Client: How can an antibody grip a surface where hydrophobic side chains sit among aspartates, whose charges are costly to bury? That is the problem at this site on killer suppression protein HigA, from Mycobacteriaceae.

Target: MARLTASARVMQRDLGALRARKLAVRLAALRAVDFAVDLLPLPGRWHVLAGNWKGHMSADLDHPYRLLVRPREPAPLTGDGGIDWTATTAMTVVGIVDTH

Starting antibody Fv: VH: QVQLQQSDAELVKPGASVKISCKASGYTLAEYFMHWAKQKPEQGLEWIGYILLAIGFIKYNEKFKGKATLTADKSSSTAYMQLNSLTSEDSAVYFCKRGSLIHWGQGTTLTVSS VL: DIQMTQSPASLSVSVGETVTITCRASENIGRYLAWYQQKQGKSPQLLVYAVSYLADGVPSRFSGSGSGTQYSLKINSLQSEDFGSYYCQHNLSLPPTFGGGTRLEIK

Computed backbone of the complex, before any changes:
Amino acid sequence: MARLTASARVMQRDLGALRARKLAVRLAALRAVDFAVDLLPLPGRWHVLAGNWKGHMSADLDHPYRLLVRPREPAPLTGDGGIDWTATTAMTVVGIVDTH
Amino acid sequence: QVQLQQSDAELVKPGASVKISCKASGYTLAEYFMHWAKQKPEQGLEWIGYILLAIGFIKYNEKFKGKATLTADKSSSTAYMQLNSLTSEDSAVYFCKRGSLIHWGQGTTLTVSS
Amino acid sequence: DIQMTQSPASLSVSVGETVTITCRASENIGRYLAWYQQKQGKSPQLLVYAVSYLADGVPSRFSGSGSGTQYSLKINSLQSEDFGSYYCQHNLSLPPTFGGGTRLEIK
Repeated sequence: MARLTASARVMQRDLGALRARKLAVRLAALRAVDFAVDLLPLPGRWHVLAGNWKGHMSADLDHPYRLLVRPREPAPLTGDGGIDWTATTAMTVVGIVDTH
Repeated sequence: QVQLQQSDAELVKPGASVKISCKASGYTLAEYFMHWAKQKPEQGLEWIGYILLAIGFIKYNEKFKGKATLTADKSSSTAYMQLNSLTSEDSAVYFCKRGSLIHWGQGTTLTVSS
Repeated sequence: DIQMTQSPASLSVSVGETVTITCRASENIGRYLAWYQQKQGKSPQLLVYAVSYLADGVPSRFSGSGSGTQYSLKINSLQSEDFGSYYCQHNLSLPPTFGGGTRLEIK
């Protein structure tokens, strides 16, 4: 178990470093855009989520993890009550999740 | 206060190249998209491309690939657009613009004349 | 590329009149539409984003509307500072493209 523990710790540091680097790129994109919709064409497969994550966007980190974000309240809404991503100017980082 | 100060008007011959500068102040240039646009008096505005220096991301309008090259220098807080193989069709006013919001440079007039 | 067709190309009007400028997209652009104002010799300035949201500092006499492929900018009770050129732009996809512009001139 000593060797496995050390190897696991090394792998976690390497996975943590890759995740940290990808996270920094995603956070730079969030700072750079004026509207949430402008994230969609950027690197990291930014996309709007459905189902249990309705009202959120995600971007890829190191597989299988994703960065999860949503509009800062109050969110601009369309006429049908969905989020208006074209008018959303502020985002909240929810966390890092495995959304599959 | 955000300001974008562009380089002076240029008069150049066909076949030459030109490098237009856009000096940013009041914010960190590397953290925001810098867009470039072309405006001809009778043809309106065309988007050339954008650069985000913080992540090394550049995109061009296909119409301007090979014509325009976008760069930026963090230490001088200046974005650049180089236009190559100039023809009379390149005569226009060129703007830099921070993001999709309100901050435009004052424009740089390029005249390509034989 | 998505083409933006703007009309009229020019319009001669008096202070106090109400003006409507229209913009048609060659395909459905949803809410990915902005309006810019450009005064002579100046750079364009954002007026409206997401069809109907006024940019900071834009007077309430300006309003945007539309959906799908048809959009309008309305200026109620024109002021002398409103004369200039107006452009629509889509930002649904790359490249974002602009309408041909509308020159609004004093009668």

Consultant: It has to cover the greasy patches while leaving the charges water or a partner. The structures and binding effects here are plausible, but they are computed, not measured. Numbering runs sequentially along each chain.

Client: What comes of heavy-chain F57->L with light-chain Y53->R?

Consultant: Predicted binding is about the same, so the start remains our baseline. Leucine keeps target P43 but loses L42. Arginine adds a salt bridge to target D84 and a hydrogen bond to the L77 backbone, without net benefit for the pair.

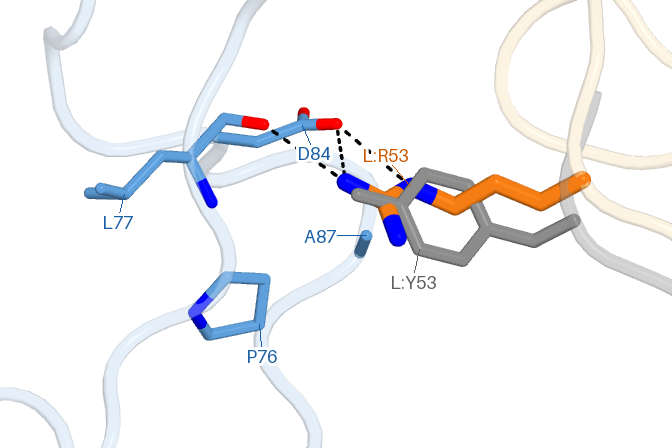
Light-chain Y53->R near target L77, D84 and A87, with the old side chain gray, the new orange and the target blue. Throughout, dashed lines are the polar contacts of just the one model drawn; the text goes by what most predictions agree on, which may be fewer bonds.

Client: And light-chain Y53->R with heavy-chain L29->F?

Consultant: That variant comes out far behind in the prediction, with no reliable binding pose. Heavy-chain L29 has no steady target contact, so the larger ring may disturb its own loop.

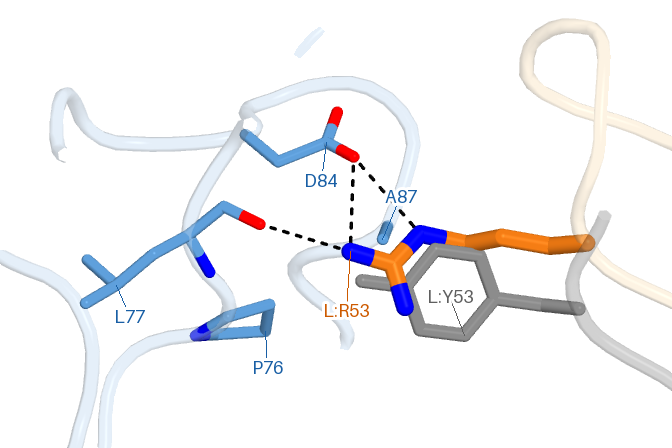
Light-chain Y53->R beside target L77, D84 and A87.

Client: What about heavy-chain L101->F and light-chain Y32->E?

Consultant: Predicted binding is much weaker, and the complex cannot be placed confidently. The leucine normally rests against target D34 and F35, the tyrosine against V37 and T86. Crowding or added negative charge near an acidic surface could be responsible.

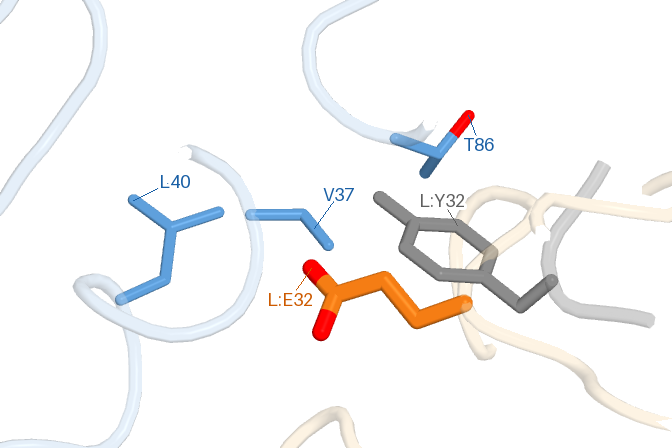
Light-chain Y32->E with target V37, L40 and T86.

Client: Suppose heavy-chain F57->L accompanies light-chain Y32->N?

Consultant: Predicted affinity increases greatly, making this the baseline. Both smaller residues only graze what the rings covered: target L42 and P43 for leucine, V37 and T86 for asparagine. These looser contacts don't explain the gain.

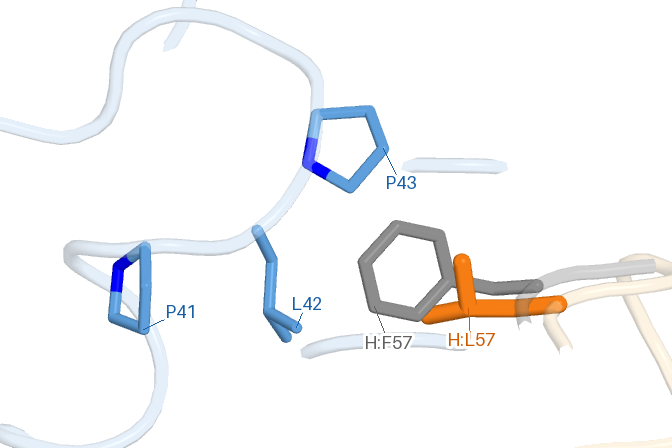
Heavy-chain F57->L beside target L42 and P43.

Client: How do heavy-chain E31->D and light-chain L92->E fare?

Consultant: They come out ahead in the prediction and are kept. The shorter acid still lies against target R31, while light-chain position 92 makes no steady contact either way. Nearby, light-chain N91 gains a hydrogen bond to target D38, and light-chain N32 settles against T86, so the benefit may be indirect.

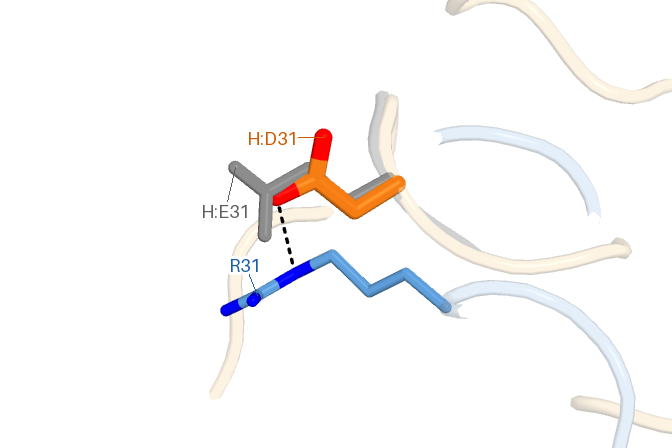
Heavy-chain E31->D next to target R31.

Client: Heavy-chain L57->M with heavy-chain I102->V?

Consultant: Predicted binding is weaker. Methionine restores packing against target L42 and P43, while valine loses isoleucine's faint touch on D34. Fuller coverage of that hydrophobic patch apparently guarantees nothing.

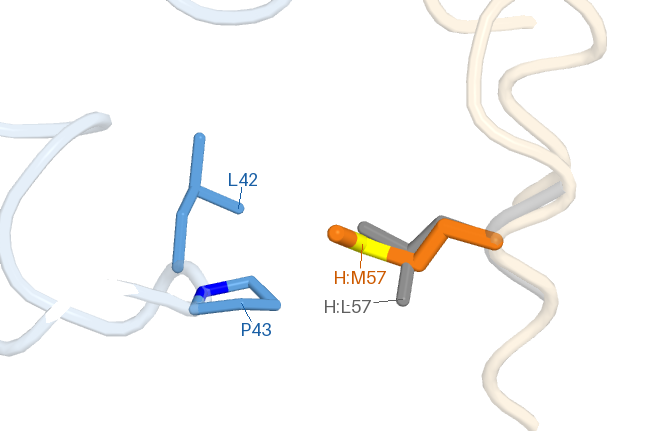
Heavy-chain L57->M beside target L42 and P43.

Client: What happens with heavy-chain L52->Y and light-chain Y53->F?

Consultant: Predicted affinity decreases sharply, and no dependable pose emerges. The original residues sit against target A32 and A87, respectively. Tyrosine may be too bulky at the former, though the other mutation could contribute.

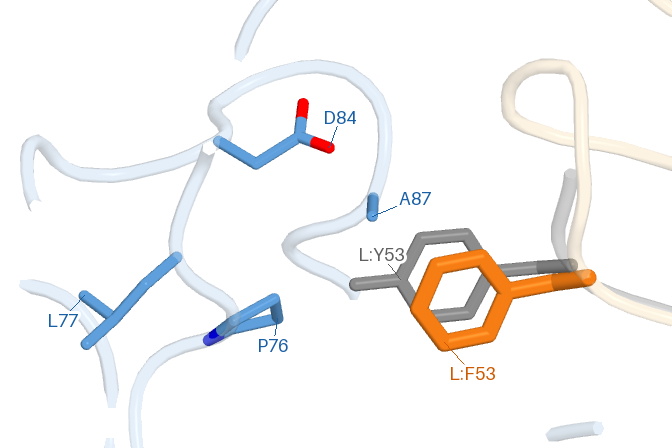
Light-chain Y53->F, overlaid on the earlier design's pose, near target D84 and A87.

Client: And heavy-chain R98->T with light-chain D56->V?

Consultant: This variant comes out behind in the prediction. Neither position holds a steady target contact before or after, so the contacts offer no explanation.

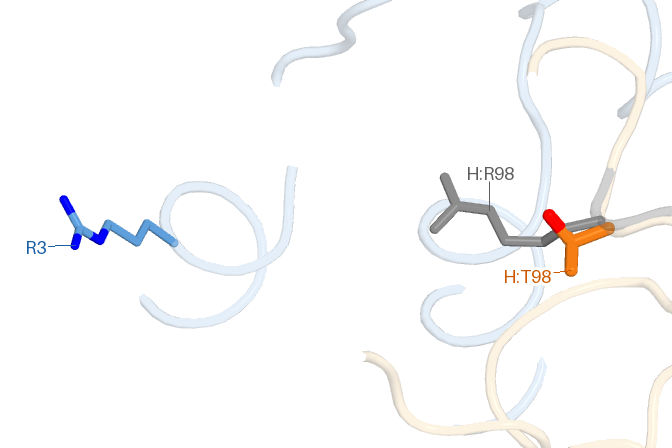
Heavy-chain R98->T shown with target R3.

Client: What of F33->G and I102->T, both heavy-chain?

Consultant: Predicted binding is far weaker, with no trustworthy pose. Glycine removes a ring that covers target A32 and L42, and may loosen the loop. That seems costlier than changing an isoleucine that only brushes D34, but the effects aren't separated.

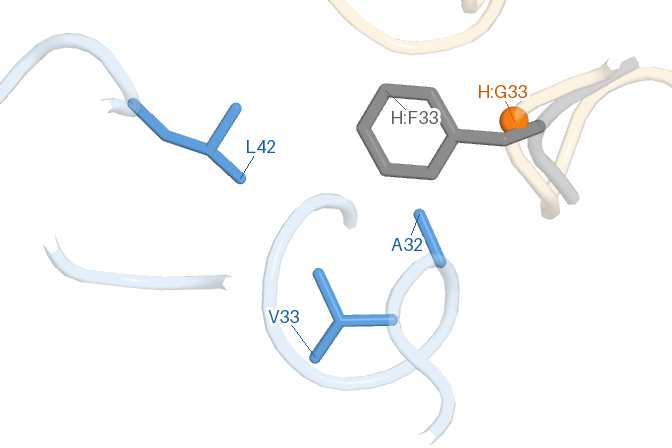
Heavy-chain F33->G beside target A32, V33 and L42.

Client: How about heavy-chain S100->Q with light-chain N91->K?

Consultant: Predicted binding is stronger, and both join the baseline. Lysine replaces a hydrogen bond to target D38 with a salt bridge, plausibly suiting this acidic surface. Glutamine gives up serine's side-chain hydrogen bond to target D34, keeps the backbone one and leans against F35.

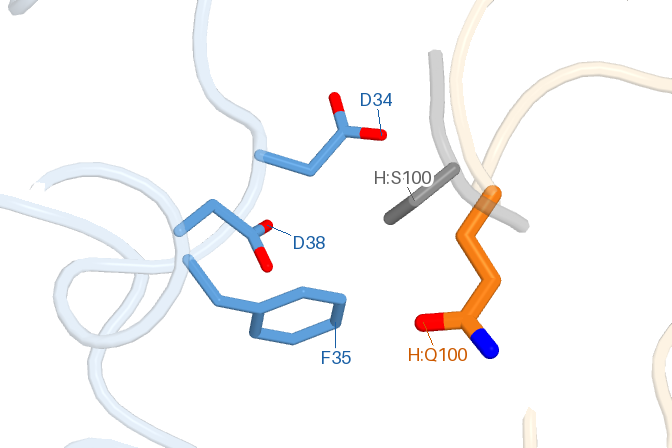
Heavy-chain S100->Q with target D34, F35 and D38.

Client: Light-chain Y49->W together with light-chain Y53->F?

Consultant: Predicted affinity decreases. Tryptophan still meets target F35 and A87, and phenylalanine still meets A87, but light-chain A50 loses its contact there. Perhaps the larger ring displaces its neighbor.

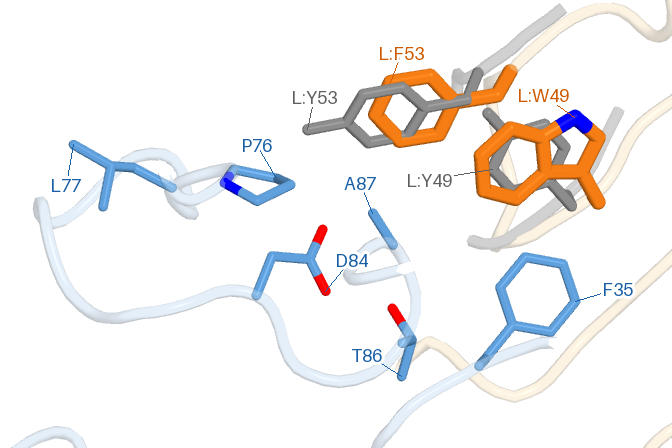
Light-chain Y49->W and Y53->F around target F35 and A87.

Client: What if light-chain Y53->F comes with heavy-chain F33->L?

Consultant: The pair comes out behind in the prediction. Light-chain position 53 keeps target A87, but leucine trades the ring's packing on A32, V33 and L42 for a backbone hydrogen bond to A32. That patch seems to prefer a broad aromatic face.

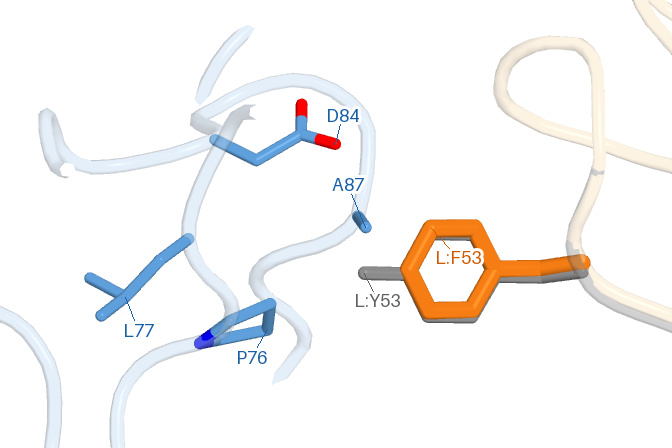
Light-chain Y53->F near target L77, D84 and A87.

Client: And heavy-chain Y32->Q with heavy-chain L52->Y?

Consultant: Predicted binding is much weaker. Glutamine hydrogen-bonds to the backbone of target R31, replacing ring packing against R31 and A32. The new tyrosine still reaches A32, yet both variants containing it fare badly, casting suspicion on it too.

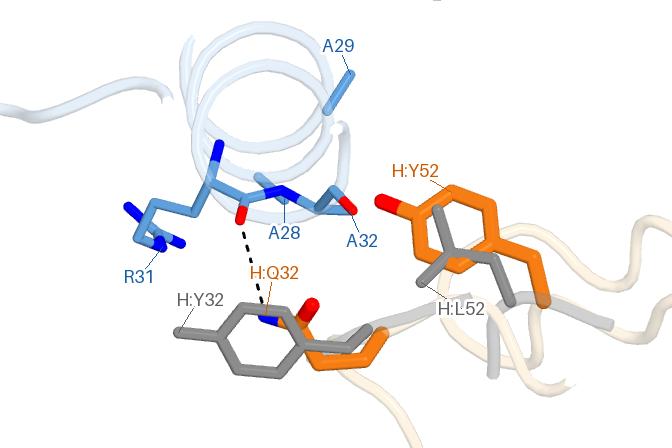
Heavy-chain Y32->Q and L52->Y beside target A28, R31 and A32.

Client: What do heavy-chain L57->G and light-chain Y49->R do?

Consultant: They come out far behind in the prediction. Glycine abandons target P43. Arginine keeps F35 and bonds to the T86 backbone, but loses A87. Contacts shift elsewhere too, and a new salt bridge from heavy-chain R98 to target D34 apparently cannot compensate.

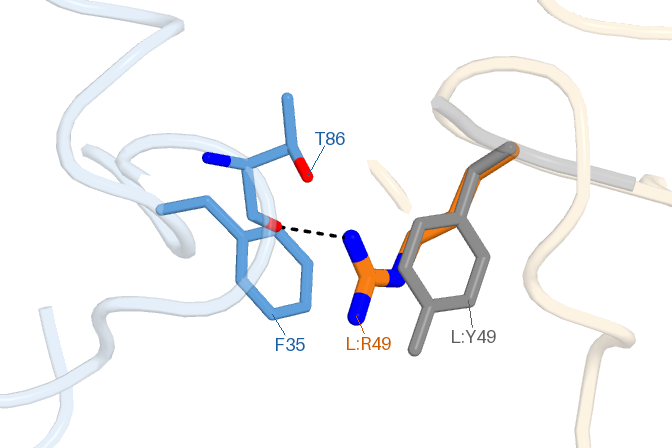
Light-chain Y49->R near target F35 and T86, with the old binder overlaid on the new pose.

Client: Heavy-chain I55->V plus heavy-chain Q100->V?

Consultant: Predicted affinity decreases. Position 100 retains its contacts with target D34 and F35, whereas the shortened position 55 now only skims V25 and A28. Lost hydrophobic reach is a reasonable guess.

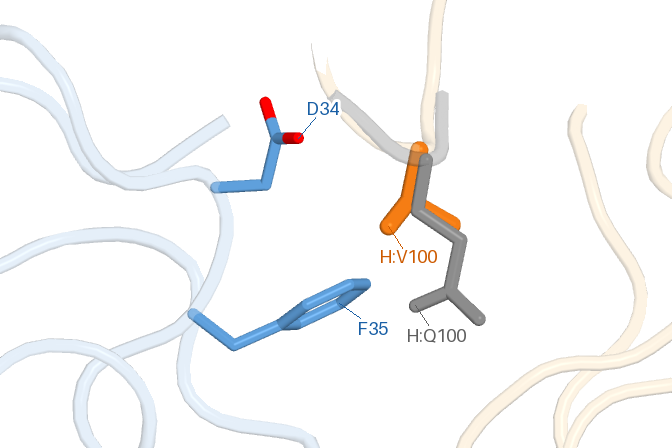
Heavy-chain Q100->V beside target D34 and F35.

Client: What about reverting heavy-chain Q100->S while adding light-chain Y53->R?

Consultant: The prediction is essentially level, so the baseline stays. Serine keeps the backbone bond to target D34 but loses F35, and arginine again engages D84 and L77. This hints that light-chain K91 matters more to the earlier gain, although these two mutations might simply cancel.

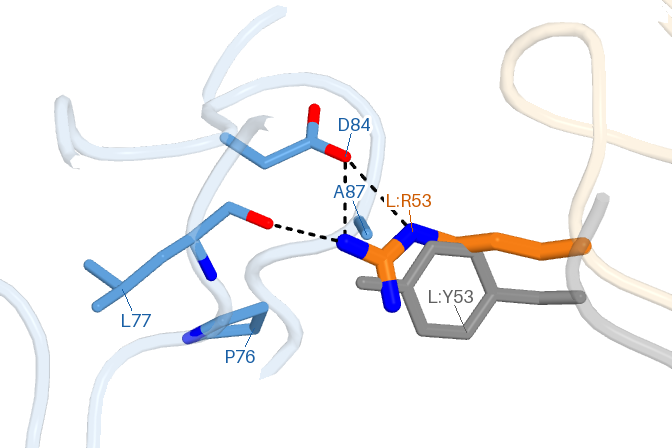
Light-chain Y53->R with target L77, D84 and A87.

Client: And heavy-chain G99->K with light-chain Y49->F?

Consultant: Predicted binding is weaker. Lysine presses on target D34, which glycine hardly reaches, while heavy-chain Q100 and L101 lose packing on F35 and D34, respectively, suggesting crowding. Phenylalanine, lacking the hydroxyl, keeps target F35 but loses A87.

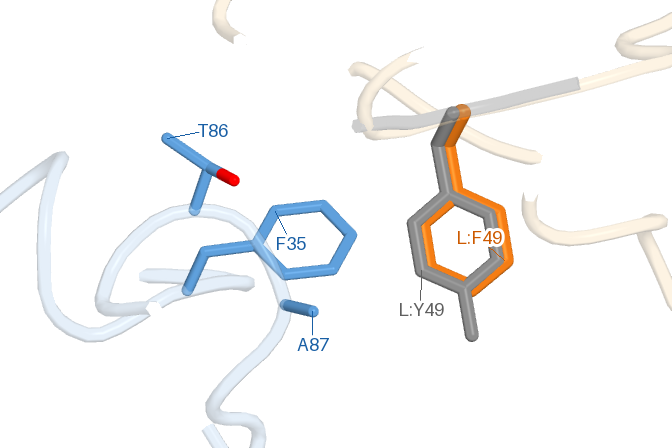
Light-chain Y49->F beside target F35, T86 and A87.

Client: How do heavy-chain Y32->L and light-chain N32->M compare?

Consultant: Predicted affinity decreases steeply. Leucine loses the ring's hold on target R31 and A32. Methionine fills in against V37 and T86, but neighboring light-chain R31 and A50 lose packing, so either mutation could hurt.

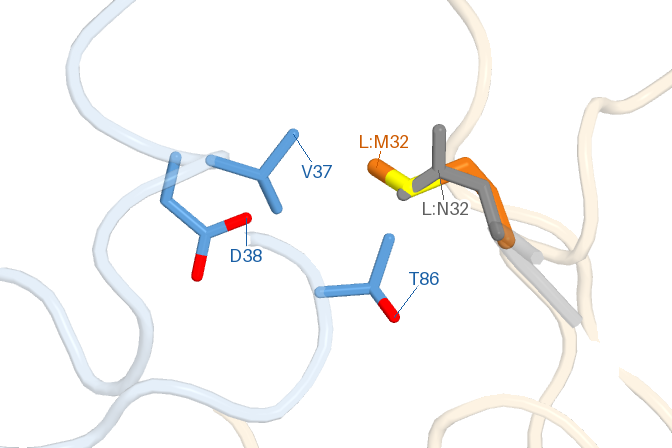
Light-chain N32->M near target V37, D38 and T86.

Client: Which design is best overall?

Consultant: The baseline carrying heavy-chain E31->D, F57->L and S100->Q with light-chain Y32->N, N91->K and L92->E. Its predicted binding is far stronger than the start's, and its interface is confidently modelled.

Final sequence: VH: QVQLQQSDAELVKPGASVKISCKASGYTLADYFMHWAKQKPEQGLEWIGYILLAIGLIKYNEKFKGKATLTADKSSSTAYMQLNSLTSEDSAVYFCKRGQLIHWGQGTTLTVSS VL: DIQMTQSPASLSVSVGETVTITCRASENIGRNLAWYQQKQGKSPQLLVYAVSYLADGVPSRFSGSGSGTQYSLKINSLQSEDFGSYYCQHKESLPPTFGGGTRLEIK

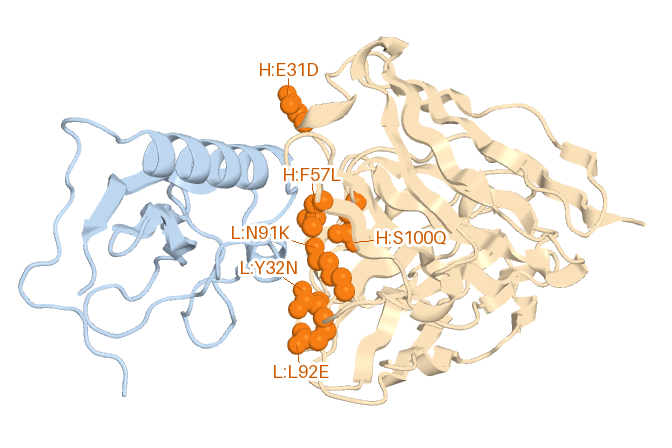
The final complex, with the target pale blue, the binder pale orange and side chains differing from the start as orange spheres.

Client: So what does this target want from a binder?

Consultant: The predictions favor aromatic rings at heavy-chain 32 and 33, covering target R31, A32, V33 and L42. They favor aliphatic side chains at heavy-chain 52, 55 and 57, against target A32, V25 and P43, respectively. Around target F35 and A87, they keep heavy-chain L101 and light-chain Y49 and A50, with tyrosine or perhaps arginine at light-chain 53.

The target's aspartates get polar partners: the backbone of heavy-chain 100 for D34, light-chain K91 for D38 and light-chain R31 for D84. Small, neutral asparagine appears to suit light-chain 32.

The predictions discourage stripping those heavy-chain rings, replacing light-chain Y49, or adding bulk at heavy-chain 29, 52, 99 and 101. Because the mutations come in pairs, each single-position preference remains an inference.